# A nanobody against a Spo0A homolog

A phenylalanine at the start of a helix marked this site on the stage 0 sporulation protein A homolog from Eubacteriales. Beside it lay a proline-containing loop and a second helix bearing both hydrophobic and charged side chains. The structures and outcomes described here were computed with a structural model and, though plausible, have not been checked by experiment.

Target sequence: MIDAKYILVVEDNDKNLRLLKDFLESQGYTVQAAKSGRECLDLAAACNPGLILMDIQMPDIDGITVTNLLKKEEKTAQIPIVAITAMVMKGDKERILQSGCDGYLEKPVKFDLLLEMVQKWF

Starting nanobody: QVQLQESGGGLVQAGGSLRLSCAASAANFSEYYMGWYRQAPGKERAAAAAADPGGYTYAADSVKGRFTISRDNAKNTVYLQMNSLKPEDTAVYYCAADYWDPDGDEYWGQGTQVTVSS

The predicted pose of the binder on its target:
Amino acid sequence: MIDAKYILVVEDNDKNLRLLKDFLESQGYTVQAAKSGRECLDLAAACNPGLILMDIQMPDIDGITVTNLLKKEEKTAQIPIVAITAMVMKGDKERILQSGCDGYLEKPVKFDLLLEMVQKWF
Amino acid sequence: QVQLQESGGGLVQAGGSLRLSCAASAANFSEYYMGWYRQAPGKERAAAAAADPGGYTYAADSVKGRFTISRDNAKNTVYLQMNSLKPEDTAVYYCAADYWDPDGDEYWGQGTQVTVSS
């Protein structure tokens, strides 16, 4: 049996989750959802996803903090993390990448750019 | 607020074609994700096709190659061209508009019935 790898989408908004999940599944990927930073930490540790798509702004723990925690923990440190961010001002891109994220996508997420990023890191 | 009005549904024989239209009342229509969803009797609503704000589109596997979504930002309208229709495509088809923001706004039309007879 070969363990299937999946994409963990971390997004607290149900509508945005649906948009991302529907698209990724249409492209043949298996997707699991986390609606909070805590849930992301729990699922990443328990299920070892092949890629995390991380909304930086979440109500419980911001995504930069979650990224730092995941990168510090041996069993999750190798999981690629692509940040999804509402705005990229001068300097924000560097801050996101310095947090340990492997890439970023600007909101609103464009399907072709999302697919490109998934193909690169998954 | 966004209001969506579907049109173009009806009865068609298997192998036939229909084109659905969805007129949207939205000041920033080009920024919306537009989609067609369908709900067959006794089943859950499922995505059939969608278009992002940049014009990238996809279709569900069950209709890929037969259904094509398109959008006309100048007319605030999205279309679903349905070819090679099968009885299994019988459903109420809904237009949906999603705006990406922290509150996750989504809007739905009332639906248009498509019936495909054998």
């Amino acid at each position: 049996m070969i363990d299937a790898k999946y994409i963990l989408v971390v997004e607290d908004n149900d509508k945005n989750l649906r948009l991302l999940k529907d698209f990724l599944e249409s492209q043949g990927y298996t997707v699991q959802a986390a609606k909070s930073g805590r849930e992301c930490l729990d699922l990443a540790a328990a299920c070892n996803p092949g890629l995390i798509l991380m909304d930086i702004q979440m109500p419980d723990i911001d995504g930069i903090t979650v990224t730092n925690l995941l990168k510090k923990e041996e069993k999750t440190a190798q999981i690629p993390i692509v940040a999804i961010t509402a705005m990229v001002m001068k300097g924000d891109k560097e801050r996101i990448l310095q947090s340990g994220c492997d890439g970023y996508l600007e909101k609103p997420v464009k399907f072709d750019l999302l697919l490109e990023m998934v193909q690169k890191w998954f | 607020q966004v209001q969506l009005q579907e049109s173009g549904g009806g009865l068609v024989q298997a192998g036939g074609s229909l084109r659905l239209s969805c007129a949207a009342s939205a000041a920033n229509f080009s920024e919306y994700y537009m989609g067609w969803y369908r709900q067959a009797p006794g089943k859950e609503r499922a995505a059939a096709a969608a278009a992002d704000p940049g014009g990238y589109t996809y279709a569900a596997d069950s209709v890929k190659g037969r259904f094509t979504i398109s959008r006309d930002n100048a007319k605030n309208t999205v279309y679903l061209q349905m070819n090679s229709l099968k009885p299994e495509d019988t459903a109420v088809y809904y237009c949906a508009a999603d705006y990406w923001d922290p509150d996750g706004d989504e809007y739905w039309g009332q639906g248009t019935q498509v019936t495909v007879s054998s």

Numbering runs sequentially along each chain, without an antibody scheme, and every substitution was in the binder. At the outset, the target's phenylalanine, F111, was surrounded by binder residues Y33 from CDR1 and D52, Y56 and Y58 from CDR2. CDR3 lay along the target's N13 to L20 and reached its K107 to V109 loop.

## The CDR3 tryptophan and its surroundings

Y56L+W100R was predicted to bind far more weakly than the starting design. Y56 had rested against the target's F23, F111 and D112, while W100 spanned its N16, L20, K107, P108 and V109. The variant could not be placed reliably. Arginine probably suited that largely nonpolar patch poorly, though the smaller leucine may also have mattered.

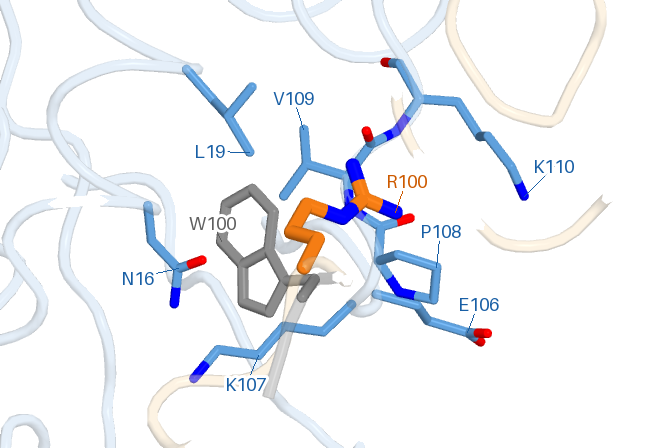
W100R, overlaid on the earlier pose near target N16, L19 and K107 to K110, with the old side chain gray, the new one orange and target residues blue. Each close-up shows one of several predicted models, with close polar atoms joined by dashes; the text follows the consensus of the predictions, so the two can differ.

Y58S+W100L also scored far below the start, with no dependable binding mode. Serine replaced a CDR2 ring that had touched the target's F23, S26 and F111. Leucine kept position 100 hydrophobic, which suggested that the tryptophan's size or flat shape might count as well.

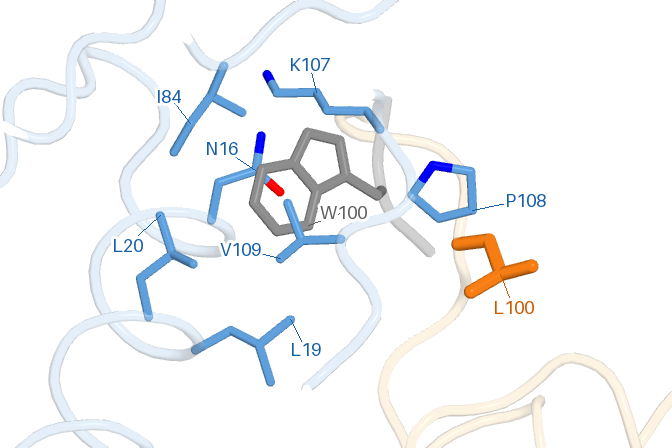
W100L among target L19, L20, I84 and V109.

With G54N+W100G, predicted affinity was much lower and the docking uncertain. G54 in CDR2 had only grazed the target's K110, so removing the entire tryptophan side chain seemed the likelier cause.

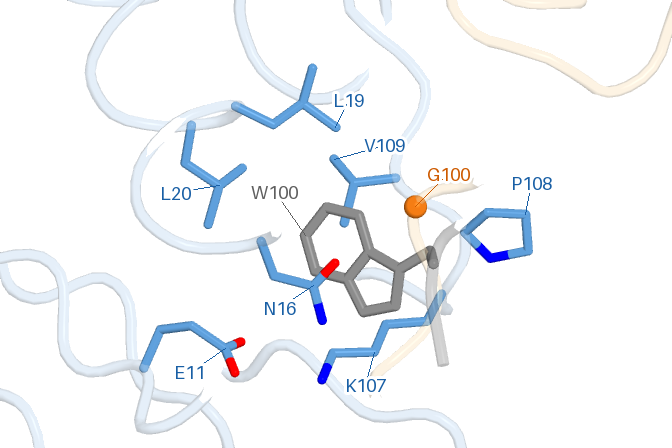
W100G beside target N16, L20 and K107 to V109.

W100G+G104A ranked far lower too, again without a trustworthy pose. G104 in CDR3 had merely brushed the target's N13 and K15. The same deletion of the indole with a different partner strengthened the case against glycine at 100.

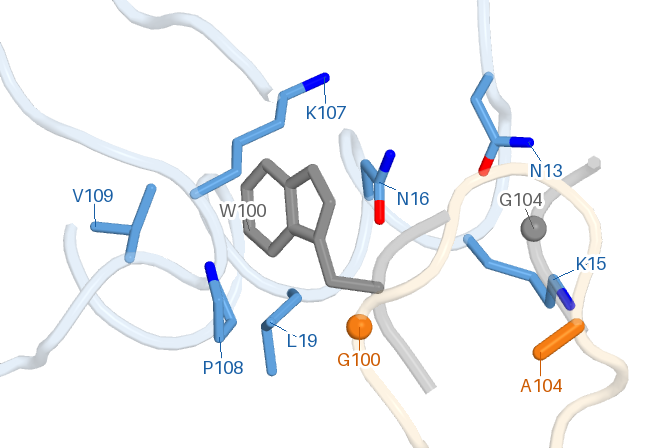
W100G+G104A with target N13, K15, N16 and K107 to V109.

W100R+E106D was predicted to diminish binding sharply, and the complex was poorly defined. The binder's E106 had lain against the target's K15 and formed a salt bridge with its R18. Aspartate kept the charge with less reach, but the tryptophan's replacement could have accounted for the result alone.

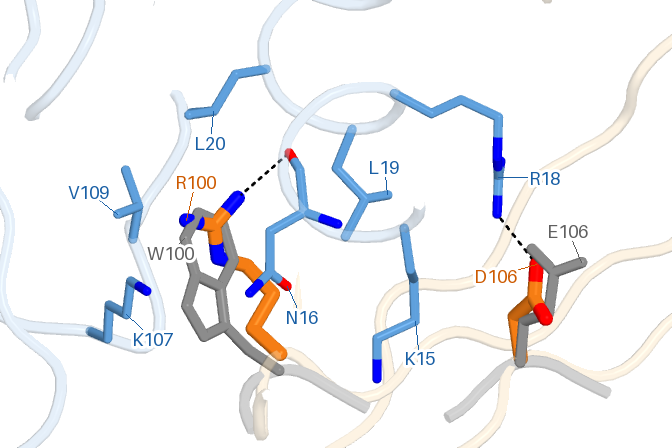
W100R+E106D near target K15, R18, L19 and V109.

## CDR1, CDR2 and the helical face

Y58F+D101V scored well below the starting design and gave no reliable pose. Position 58 lost only a hydroxyl, and D101 in CDR3 had hydrogen-bonded to the target's N16 through its backbone, which valine retained. The contacts did not explain so large a drop, although a branched residue might have altered the loop's shape.

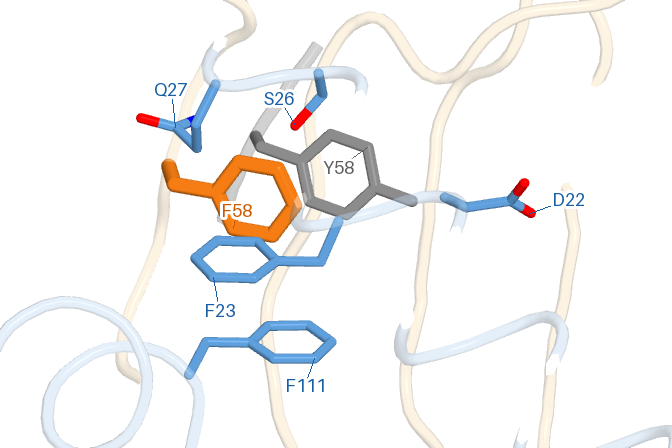
Y58F facing target D22, F23, S26 and F111.

Y33V+D105E was predicted to bind more tightly and became the best design so far. Valine still touched the target's L19 and F111, but gave up tyrosine's contact with P108 and its hydrogen bond to the V109 backbone. In CDR3, E105 just reached the target's K15, where aspartate had made no steady contact. The binder's D98 and Y99 also engaged K15, and its Y37 leaned on R18. A closer fit along this basic stretch may have outweighed the losses.

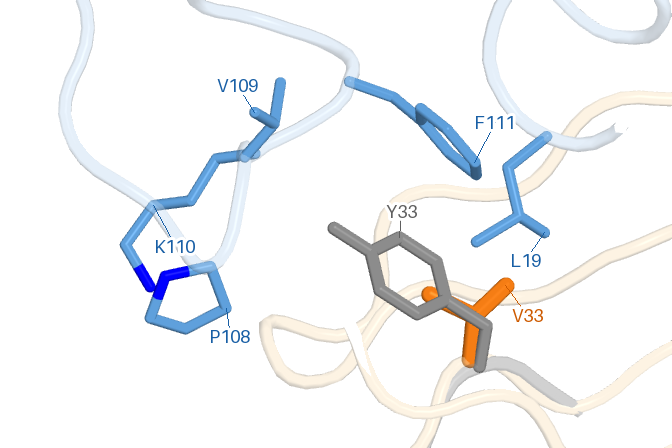
Y33V beside target L19, P108, V109 and F111.

D52V+Y99L ranked far lower than that design, with no convincing placement on the target. D52 had touched F111 and hydrogen-bonded to its backbone, despite the nearby negative charge of the target's D112. A valine side chain could not make that bond. Y99 had bonded to the target's K15 through its backbone, so leucine's effect was harder to judge.

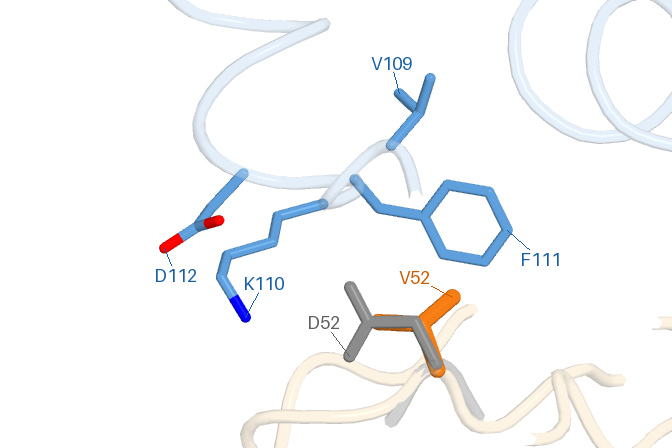
D52V, superposed on the earlier pose, next to target V109 to D112.

Y58A+D98F was predicted to boost binding, and both substitutions were carried forward. Y58 had covered the target's D22, F23, S26 and F111, whereas alanine touched only F23. In CDR3, F98 kept the contact with L19 but surrendered the K15 contact and R18 salt bridge. The binder's Y37 shifted from R18 toward D22, its Y56 from F23 to L115, and its A59 backbone bonded to Q27. Removing the ring at 58 may have let the nanobody settle differently, while phenylalanine offered L19 a nonpolar partner. Neither substitution was tested alone.

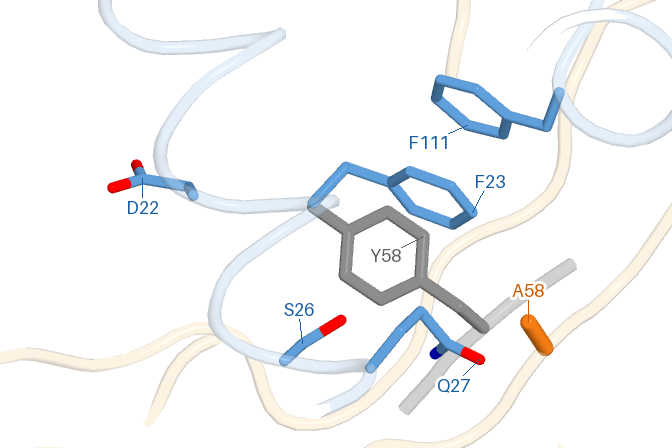
Y58A opposite target F23, S26, Q27 and F111.

## Around the target's L19 and F111

Predicted affinity was far lower for W100S+E106S than for the best design so far, and the pose became unreliable. W100 had by then also been touching the target's L19. Serines could supply neither its broad surface nor the charge with which the binder's E106 paired with R18.

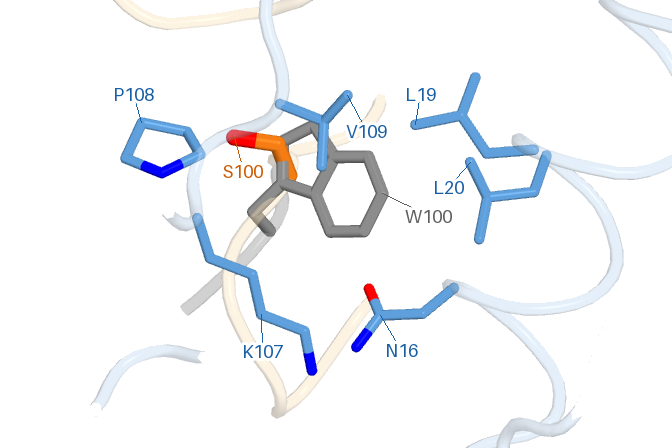
W100S, laid onto the earlier pose, with target N16, L19, L20 and K107 to V109.

V33I+F98L scored far below the best design so far. I33 still met the target's L19 and F111, L98 still met L19, and only the contact of framework A47 with the target's D22 disappeared. That hardly explained the size of the drop. Two reshaped side chains may have fitted awkwardly around the same leucine.

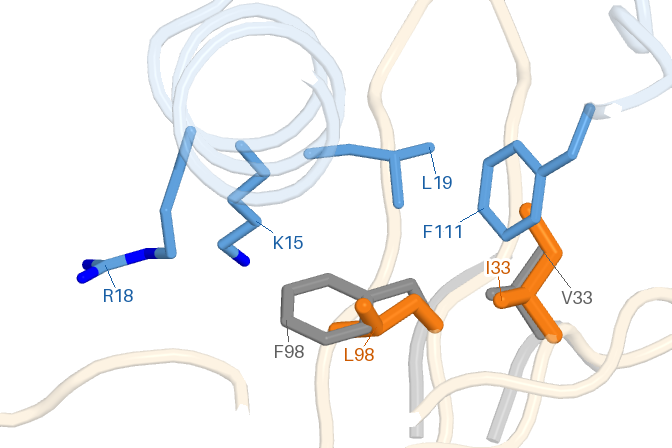
V33I+F98L around target R18, L19 and F111.

D52F+D103T was predicted to bind much more weakly. F52 lay against the target's D22, F23 and F111 but lacked aspartate's bond to the F111 backbone. T103 in CDR3 lost a backbone hydrogen bond to the target's N13, and W100 left P108 while gaining a bond to N16. As with valine at 52, added hydrophobic surface apparently could not replace the polar anchor.

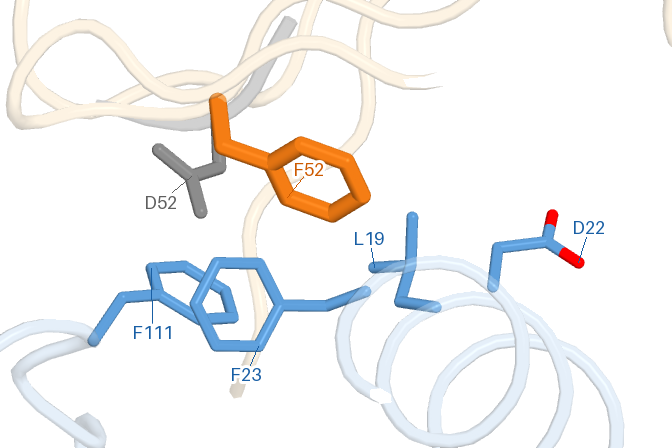
D52F near target D22, F23 and F111, with the old binder laid onto the new pose.

V33Y+D103E ranked higher and took over as the best design so far. The restored tyrosine added contacts with the target's P108 and V109 to those with L19 and F111, and again bonded to the V109 backbone. E103 preserved the backbone bond to N13, while the binder's K64 lost a bond to Q27. Tyrosine's reach offered the clearest explanation, implying that the earlier gain may have come despite valine, though neither design isolated position 33.

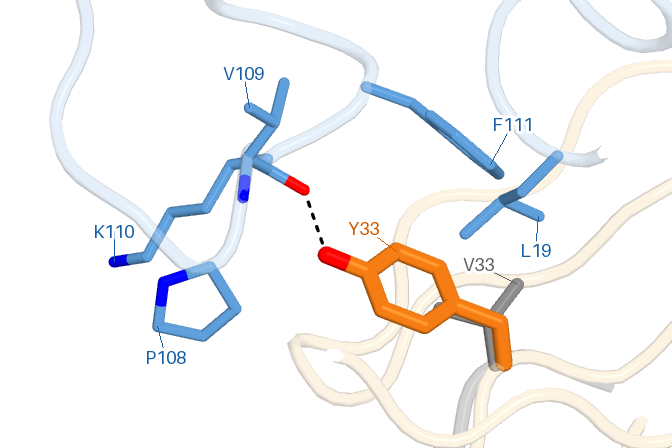
V33Y between target L19 and P108 to F111.

Y33H+Y56N was predicted to diminish binding. Histidine kept the bond to the target's V109 backbone but no longer packed against that residue. N56 hydrogen-bonded to the target's D112 while letting go of F111 and L115. The binder's A50 gained contact with F111, but the smaller, more polar pair probably covered this hydrophobic surface less well.

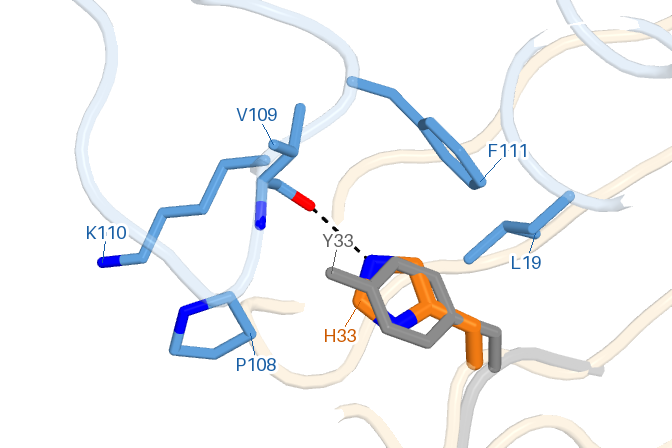
Y33H alongside target L19, P108, V109 and F111.

Y56F+F98W scored about level with the best design so far and was not kept. F56 retained the contacts with the target's F111, D112 and L115, W98 stayed on L19, and the binder's A50 touched F111. The hydroxyl at 56 thus seemed dispensable, and a larger ring at 98 tolerable.

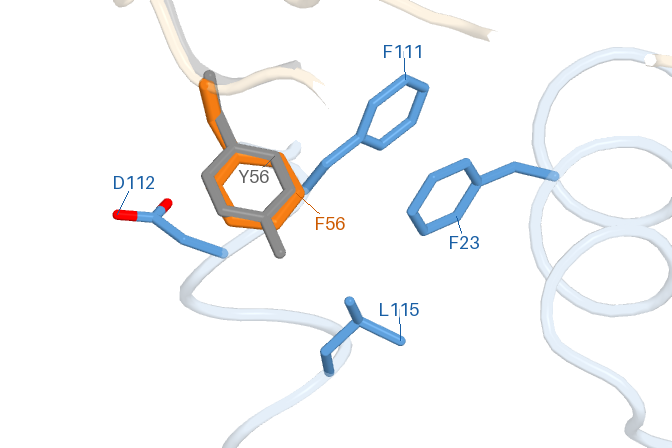
Y56F against target F111, D112 and L115.

## The CDR3 tip and the target's loops

D101H+G104D left predicted affinity essentially unchanged, so it was not adopted. H101 reached the target's A86 and K107, where aspartate had only skimmed N16. D104, replacing a glycine with fleeting contacts, hydrogen-bonded to N13 and N16 and, through its backbone, to K15. W100 gained the target's I84 and a bond to N16 but lost P108, and E103 lost its bond to N13. The gains and losses may simply have cancelled.

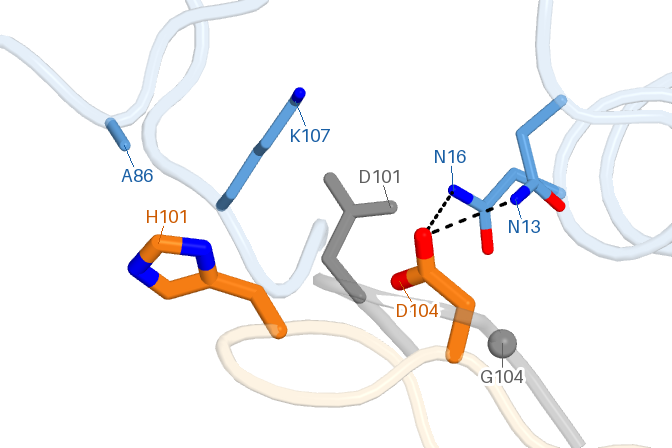
D101H+G104D with target N13, N16, A86 and K107.

Y33W+F98Y ranked lower than the best design so far. W33 kept the target's L19, P108 and F111 and the V109 backbone bond but, like histidine, lost the packing against V109. Y98 remained on L19, and the binder's A50 again met F111. These small differences left the cause uncertain, with a poorer ring fit at 33 or the new hydroxyl at 98 both possible.

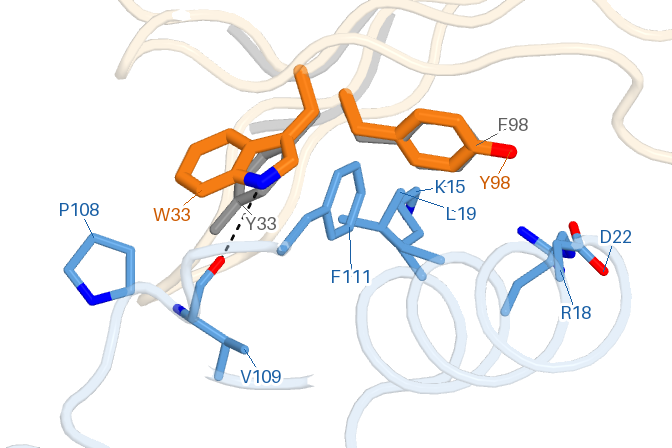
Y33W+F98Y near target L19, P108, V109 and F111.

Y33L+P102L was predicted to bind more weakly. Leucine at 33 touched only the target's F111, abandoning L19, P108 and the V109 bond. L102 made a backbone bond to N13, which proline had scarcely touched. Meanwhile the binder's D52, W100 and E106 lost packing against F111, P108 and R18 respectively, suggesting a general loosening.

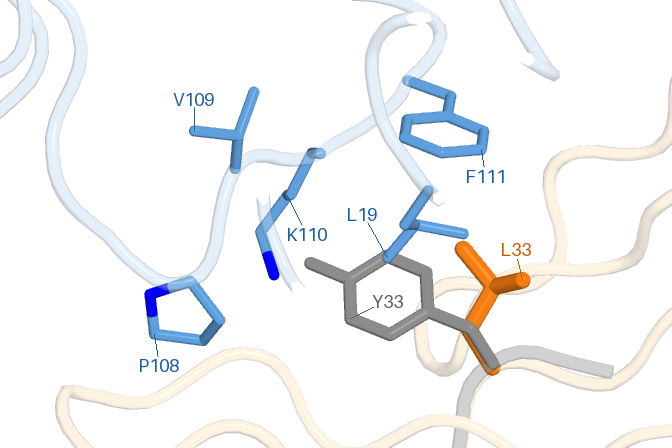
Y33L facing target L19 and P108 to F111.

## The whole interface

The best design overall came from the V33Y+D103E step and differed from the start by Y58A+D98F+D103E+D105E. It ranked far higher than the starting nanobody and had a confidently predicted interface.

Final sequence: QVQLQESGGGLVQAGGSLRLSCAASAANFSEYYMGWYRQAPGKERAAAAAADPGGYTAAADSVKGRFTISRDNAKNTVYLQMNSLKPEDTAVYYCAAFYWDPEGEEYWGQGTQVTVSS

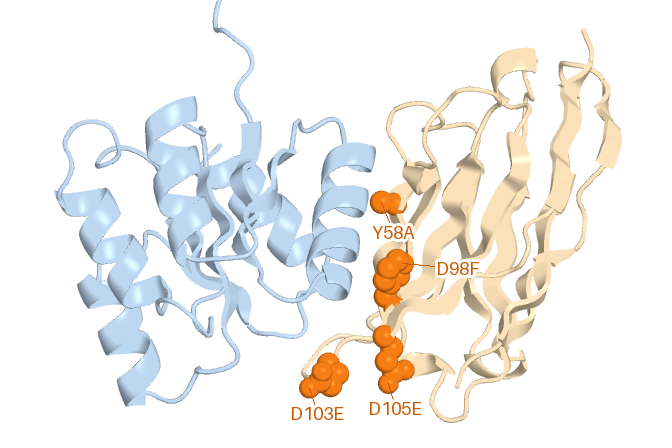
The final complex, with the target pale blue, the binder pale orange and side chains that differ from the start shown as orange spheres.

The predictions favored covering the target's hydrophobic surface, from L19 and L20 across to P108, V109 and F111, with aromatic rings held among a few polar anchors. Tryptophan at binder position 100 appeared central, since every design replacing it fell sharply, although each carried a second substitution. Aspartate at 52 and tyrosine at 33 hydrogen-bonded to the target's backbone at F111 and V109. Valine at 33 was workable, but tyrosine belonged to the best combination.

Position 56 suited tyrosine or phenylalanine over the target's F111 and L115, and position 98 suited phenylalanine or tryptophan over L19, together with a small alanine at 58 against F23. Glutamate at binder position 106 paired with the target's R18, while those at 103 and 105 accompanied gains without being proven responsible.

The predictions argued against smaller or charged residues at 100, hydrophobic ones at 52, and probably non-aromatic replacements for the rings at 56 and 98. Extra hydrogen bonds from the CDR3 tip brought no net predicted gain where existing contacts were lost in exchange.